The target is Outer envelope pore protein 21, chloroplastic, from Pentapetalae.

Target sequence: METSLRYGGDSKALKIHAKEKLRIDTNTFFQVRGGLDTKTGQPSSGSALIRHFYPNFSATLGVGVRYDKQDSVGVRYAKNDKLRYTVLAKKTFPVTNDGLVNFKIKGGCDVDQDFKEWKSRGGAEFSWNVFNFQKDQDVRLRIGYEAFEQVPYLQIRENNWTFNADYKGRWNVRYDL

Starting minibinder sequence: GLSPRRRRRAEYRAERARALSRQRRRAIYALLRQLRRKYRSGQGSPKMVAFFIYFFRRRLAES

The predicted pose of the binder on its target:
Amino acid sequence: METSLRYGGDSKALKIHAKEKLRIDTNTFFQVRGGLDTKTGQPSSGSALIRHFYPNFSATLGVGVRYDKQDSVGVRYAKNDKLRYTVLAKKTFPVTNDGLVNFKIKGGCDVDQDFKEWKSRGGAEFSWNVFNFQKDQDVRLRIGYEAFEQVPYLQIRENNWTFNADYKGRWNVRYDL
Amino acid sequence: GLSPRRRRRAEYRAERARALSRQRRRAIYALLRQLRRKYRSGQGSPKMVAFFIYFFRRRLAES
Repeated sequence: METSLRYGGDSKALKIHAKEKLRIDTNTFFQVRGGLDTKTGQPSSGSALIRHFYPNFSATLGVGVRYDKQDSVGVRYAKNDKLRYTVLAKKTFPVTNDGLVNFKIKGGCDVDQDFKEWKSRGGAEFSWNVFNFQKDQDVRLRIGYEAFEQVPYLQIRENNWTFNADYKGRWNVRYDL
Repeated sequence: GLSPRRRRRAEYRAERARALSRQRRRAIYALLRQLRRKYRSGQGSPKMVAFFIYFFRRRLAES
């Protein structure tokens, strides 16, 4: 179970977020997410996904439903008022032997429930992770490119704080509870 | 799968995410107070507010 506070440039409202992963199988998980705008009391995001890991290929596939009204950034960017079907895929390529520096390709598609419209998304992302067990410090830098909108994006994480931003001026801050 | 070092980091991060500090626990209590007020007032979506009240209570119980 994961909980967080979130704030972003679009909504300019404090949001709360919750995520639960339920293990179905060794490599298969059911993942549920929800977000609530604390100013309005209305849902800001939600998803229910079945995700499968392919450890031999360092790959992940996922299918489910997704709703994301505000403040998303990067390959996951979506701004819509509707719950849509979603498919996603990711493959990770280690750059260092320990995999703490890695490269990912990501892709996905959101499909309206009437199957008449869809929106593709995808891109590439470089991740650099540093973790100092003695100082309990976990730092992550990600730089990526969303190919369908052609937008570079950035993520910086230090312990419980995460900052995301892109070249179209979209941003959010997250604090893990 | 994951390299041994990457797996060890993931395990450590998962444990740290599950544990609650005193500051984070107090933040959850404050959020629960706000959510209960919003539920009583009928502002927003009562079902979603009630769901988040339940979820944060579970978060505290699991810590």

All structures and binding outcomes here are computed predictions, and none comes from an experiment.

## Variant 1: R24F

The starting design is the first baseline. Its R24, in helix 2, rests against target Y175 and L177 and hydrogen-bonds to the L177 backbone. R24F is predicted to be strongly deleterious. No reliable binding pose emerges, perhaps because phenylalanine offers no side-chain hydrogen bond to the target's C-terminus.

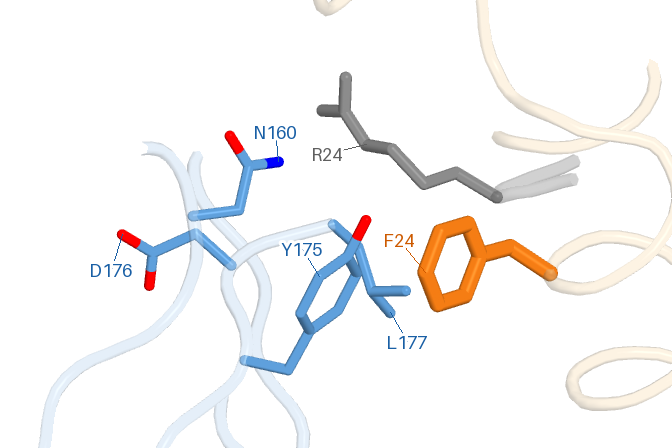
R24F near target Y175, D176 and L177, with the old side chain in gray, the new one in orange and target residues in blue. In every panel, a dashed line is a polar contact in that particular model; some don't hold up in repeat predictions, and the text doesn't count them.

## Variant 2: R24M

R24M puts a flexible, nonpolar side chain in place of the same arginine beside target Y175 and L177. The predicted effect is strongly deleterious, and the binder's placement is uncertain. Length and flexibility apparently cannot substitute for a polar tip.

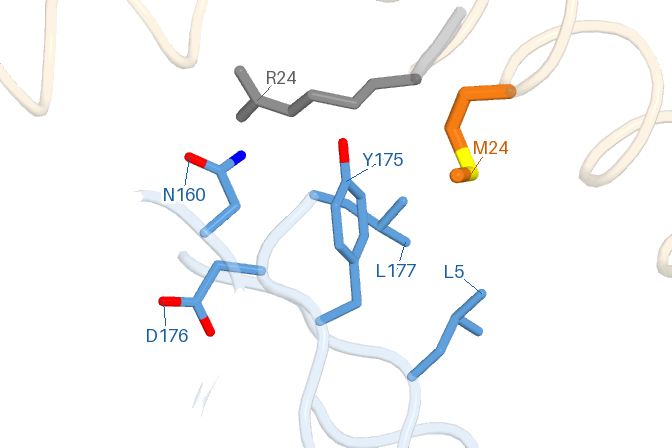
R24M with target L5, Y175, D176 and L177.

## Variant 3: F52M

Binder F52, in helix 3, covers target strand residues I16, H17, A18, G34, G35 and L36. F52M is predicted to be highly deleterious. The model finds no dependable pose. Glycines leave a strand surface open, and a broad ring probably fills that space better than a thin chain.

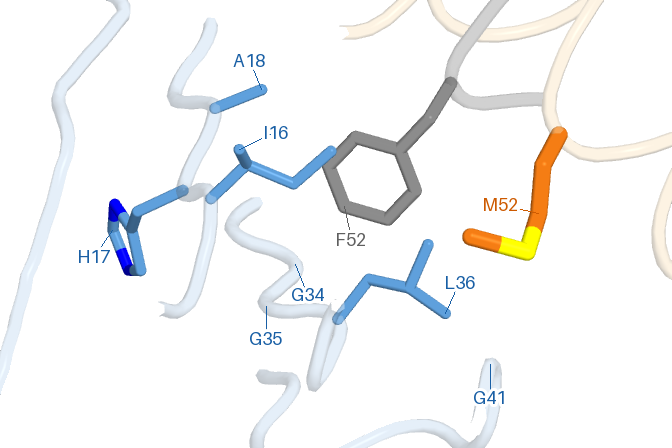
F52M superimposed on the baseline pose, with target I16, A18, G34 and L36.

## Variant 4: R16Y

R16Y replaces a helix 1 arginine that touches and hydrogen-bonds to target loop residue N159. The mutation is predicted to be deleterious. Its pose is too uncertain to assign contacts, but tyrosine may lack the flexible reach and charge that suit this polar region.

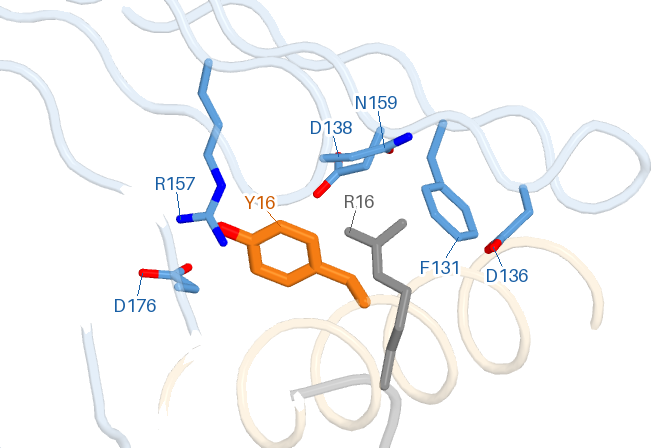
R16Y overlaid on the baseline pose, near target D136, D138, R157 and N159.

## Variant 5: A27I

A27I enlarges a helix 2 alanine that only grazes target L177. This is predicted to be beneficial. I27 sits against L177, probably burying nonpolar surface that alanine leaves open. Elsewhere, binder K38 gains contact with target G41, while binder R59 leaves target T3. A27I joins the baseline.

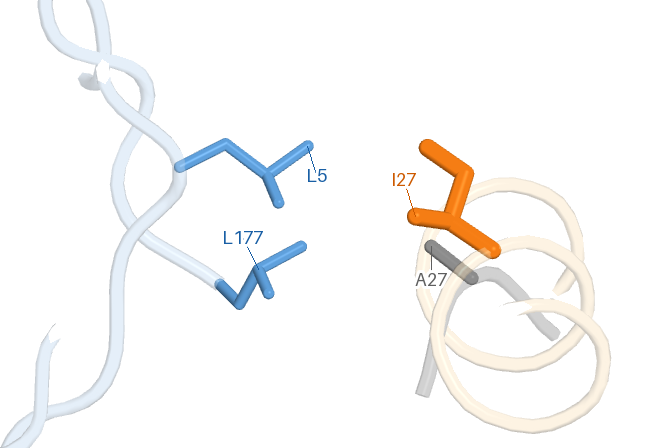
A27I beside target L5 and L177.

## Variant 6: M48I

Binder M48, in helix 3, leans on target loop residue P43. M48I is predicted to be neutral and is not kept. Isoleucine preserves the P43 contact, suggesting that either nonpolar side chain serves. Binder V49 picks up target L36, while binder K38 loses its packing against target T38.

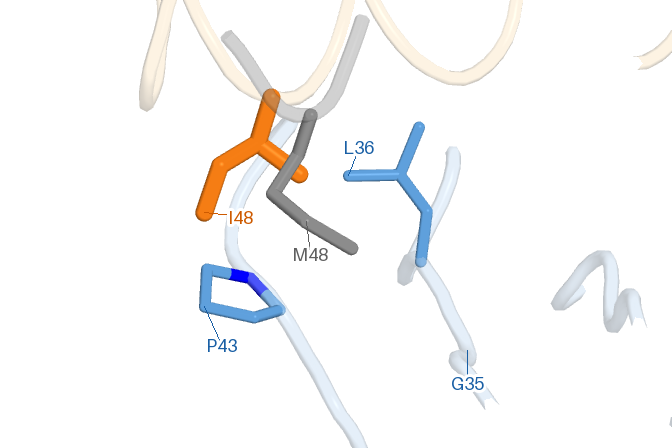
M48I with target G35, L36 and P43.

## Variant 7: R24Q

In the current baseline, binder R24 lies against target Y175 and L177 without its earlier hydrogen bond. R24Q is predicted to be beneficial. Glutamine keeps both contacts and hydrogen-bonds to the backbone of target D176, while binder I27 now reaches Y175. The shorter polar side chain seems better placed to meet this backbone. The baseline now carries A27I and R24Q.

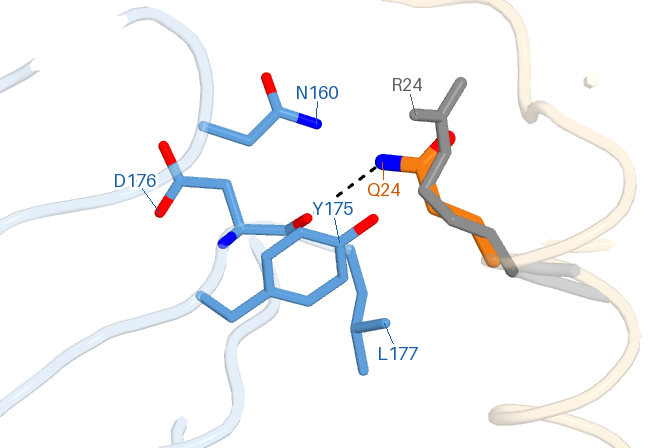
R24Q among target N160, Y175, D176 and L177.

## Variant 8: Q24Y

Q24Y exchanges that glutamine, which touches target Y175 and L177 and bonds to D176, for an aromatic residue. The change is predicted to be strongly deleterious. The pose moves, Y24 retains only L177, and binder I27 and I28 both lose hold of that residue. Tyrosine can donate a hydrogen bond, but its rigid ring probably cannot position one here without disturbing nearby packing.

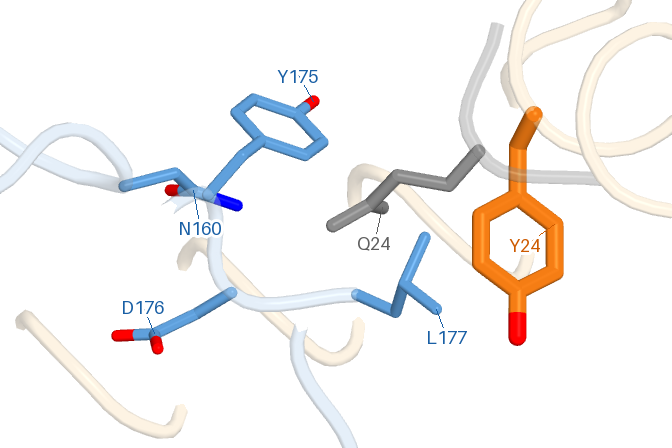
Q24Y near target Y175, D176 and L177.

## Variant 9: R9L

Binder R9, in helix 1, contacts target N129, F131 and D138 in the starting design but has no stable partner in the baseline. R9L is predicted to be strongly beneficial. Leucine nestles against target F131 and F133, an aromatic patch that likely prefers a nonpolar neighbor to a charge. Along the helix, binder R5 gains target F131, Y12 gains target D138, and R6 bonds to the backbone of target D98. Some contacts lapse, including a salt bridge from binder R16 to target D136. R9L is carried forward with A27I and R24Q.

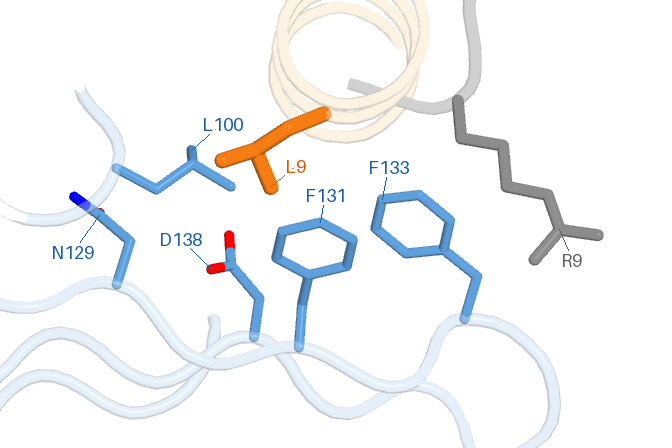
R9L with the previous binder overlaid on the new pose, near target N129, F131, F133 and D138.

## Variant 10: R16P

Binder R16 now touches target D138, N159 and N160, forming a salt bridge with D138 despite the positive target R157 nearby. R16P is predicted to be highly deleterious. Proline makes no lasting contact, and binder R5 and L9 lose target F131 and F133, respectively. Besides removing the salt bridge, proline probably distorts helix 1.

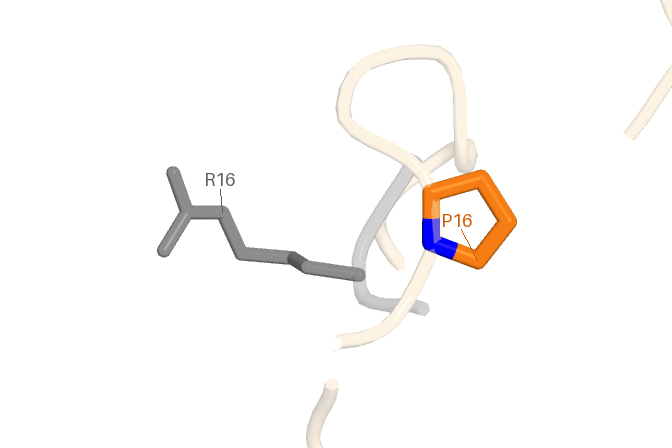
R16P with the previous binder overlaid on the new pose and no target residue near enough to draw.

## Variant 11: F52Q

F52Q substitutes an amide for the ring spanning target I16 to A18 and G34 to L36. The predicted outcome is strongly deleterious, with no trustworthy pose. A smaller, polar side chain presumably covers this largely nonpolar surface poorly and is costly to bury.

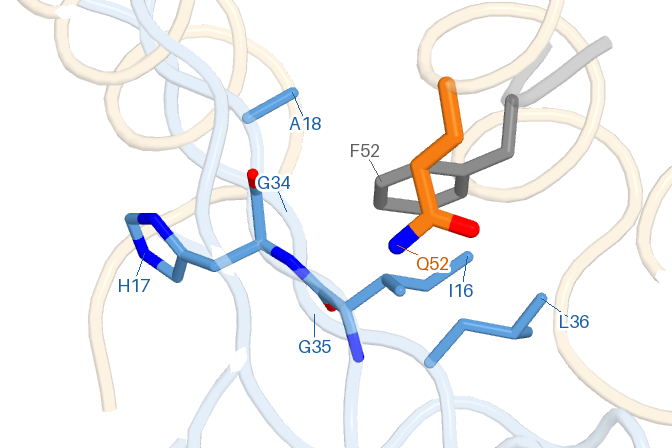
F52Q superimposed on the baseline pose, with target I16 to A18 and G34 to L36.

## Variant 12: R8F

Binder R8, in helix 1, lies along target F133. R8F is predicted to be deleterious. The new ring still meets F133, but binder L9 loses that residue and binder R5 loses target F131, while contacts rearrange around target D98. Phenylalanine may compete with L9 for the same surface.

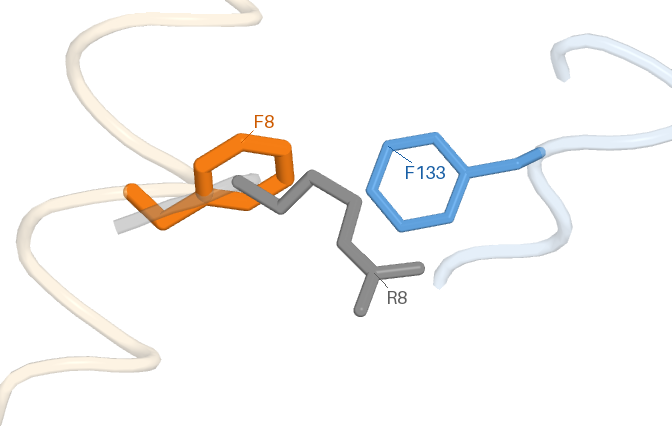
R8F beside target F133, with the previous binder overlaid on the new pose.

## Variant 13: S45H

S45H alters a binder loop residue whose backbone hydrogen-bonds to that of target G41. It is predicted to be neutral, so the baseline keeps serine. The bond survives, as expected for one that needs no side chain, and histidine's added contact with target P43 brings no evident advantage.

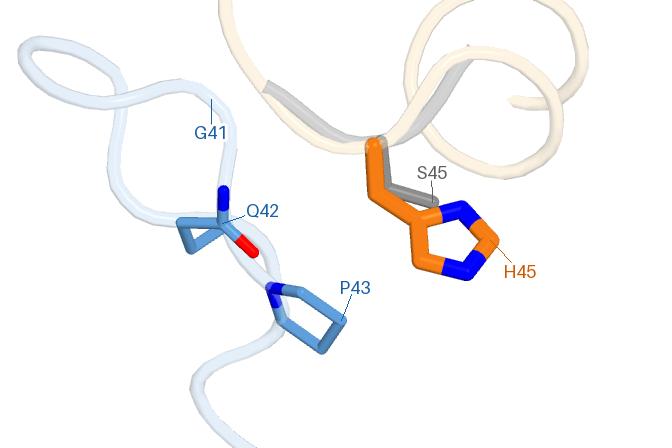
S45H alongside target G41, Q42 and P43.

## Variant 14: F52L

F52L places a branched aliphatic side chain where the ring covers target I16 to A18 and G34 to L36. This is predicted to be strongly deleterious. Leucine reaches I16, H17 and L36 but misses A18 and the glycines, and binder I27 loses target L5 and Y175. Hydrophobicity alone appears insufficient without the ring's breadth.

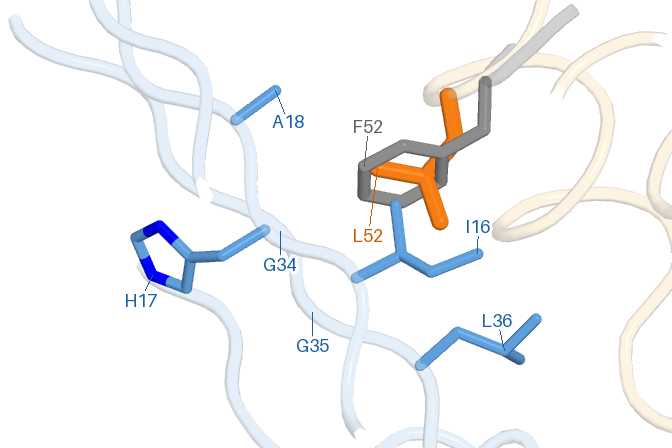
F52L with target I16, H17, A18, G34, G35 and L36.

## Variant 15: R16H

R16H replaces the arginine that pairs with target D138 and touches N159 and N160. The predicted effect is deleterious. Histidine finds no consistent partner, and binder Y12 also loses D138. Being shorter and mostly uncharged, histidine probably cannot reproduce the salt bridge.

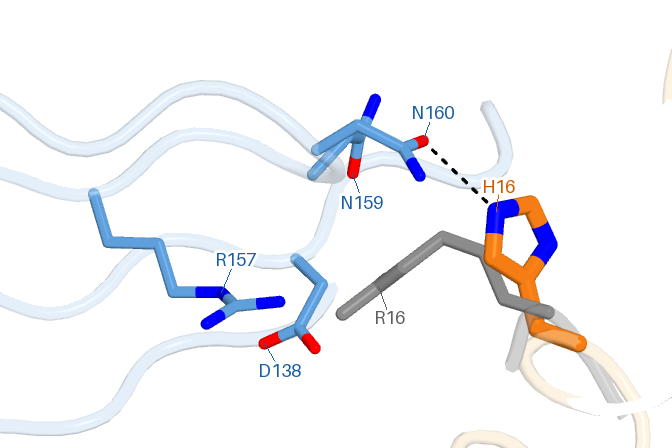
R16H near target D138, R157, N159 and N160.

## Variant 16: F52I

F52I sets a beta-branched residue in place of the ring over target I16 to A18 and G34 to L36. It is predicted to be deleterious. Isoleucine touches only I16 and L36, again suggesting incomplete coverage. The contacts do not explain why the penalty is milder than for leucine.

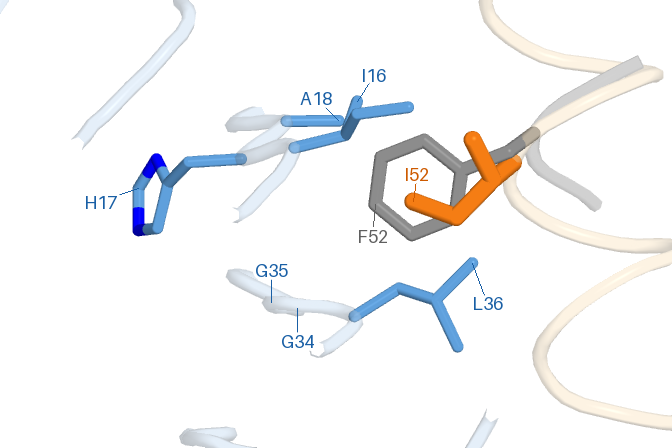
F52I with target I16 to A18 and G34 to L36.

## Variant 17: R13H

Binder R13, in helix 1, hydrogen-bonds to target N129 and forms a salt bridge with target D138. R13H is predicted to be highly deleterious. Histidine touches and hydrogen-bonds to D138, but the salt bridge and N129 bond disappear. Binder R5 and L9 also lose contacts, so the arginine may help hold the whole helix in place.

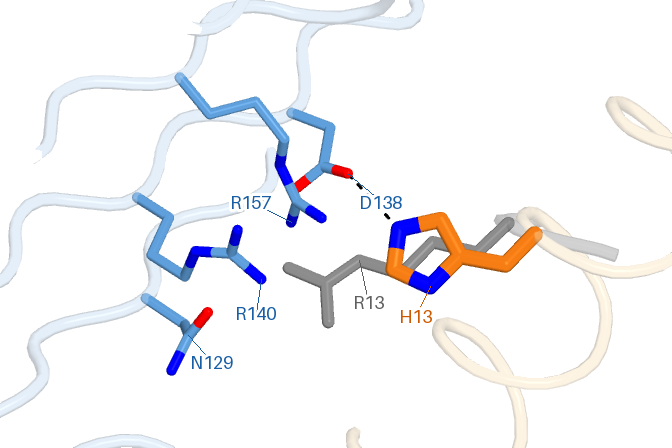
R13H among target N129, D138, R140 and R157.

## The best design

The best design combines R9L, R24Q and A27I. It is predicted to be a large improvement on the start, and its interface is modelled with confidence.

Final sequence: GLSPRRRRLAEYRAERARALSRQQRRIIYALLRQLRRKYRSGQGSPKMVAFFIYFFRRRLAES

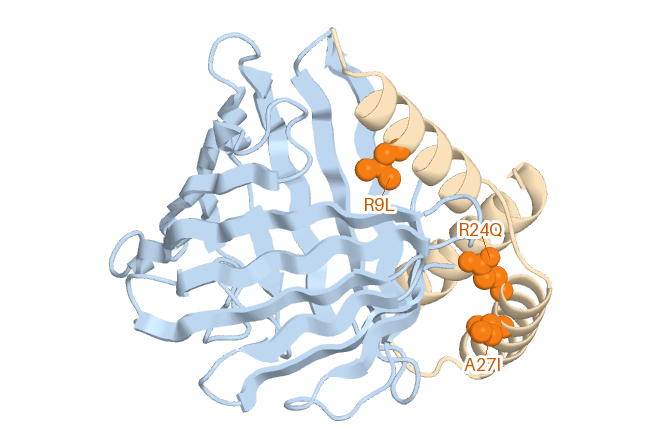
The final complex, with the target in pale blue, the binder in pale orange, and the R9L, R24Q and A27I side chains as orange spheres.

## What this target wants from a binder

In binder helix 1, the predictions favor leucine at position 9 against target F131 and F133, and arginines at 13 and 16 that reach target D138. They disfavor histidine in place of either arginine, tyrosine or proline at 16, and phenylalanine at 8.

In helix 2, they favor a flexible hydrogen-bonding side chain at 24, with glutamine ahead of arginine, and isoleucine at 27 against target L5, Y175 and L177. Aromatic residues and methionine at 24 are strongly disfavored.

In helix 3, the predictions favor keeping the flat ring of F52 over target A18, G34 and G35, and avoiding aliphatic or amide replacements. Binder positions 45 and 48, near target P43, appear more tolerant, though each is tested with only one substitution.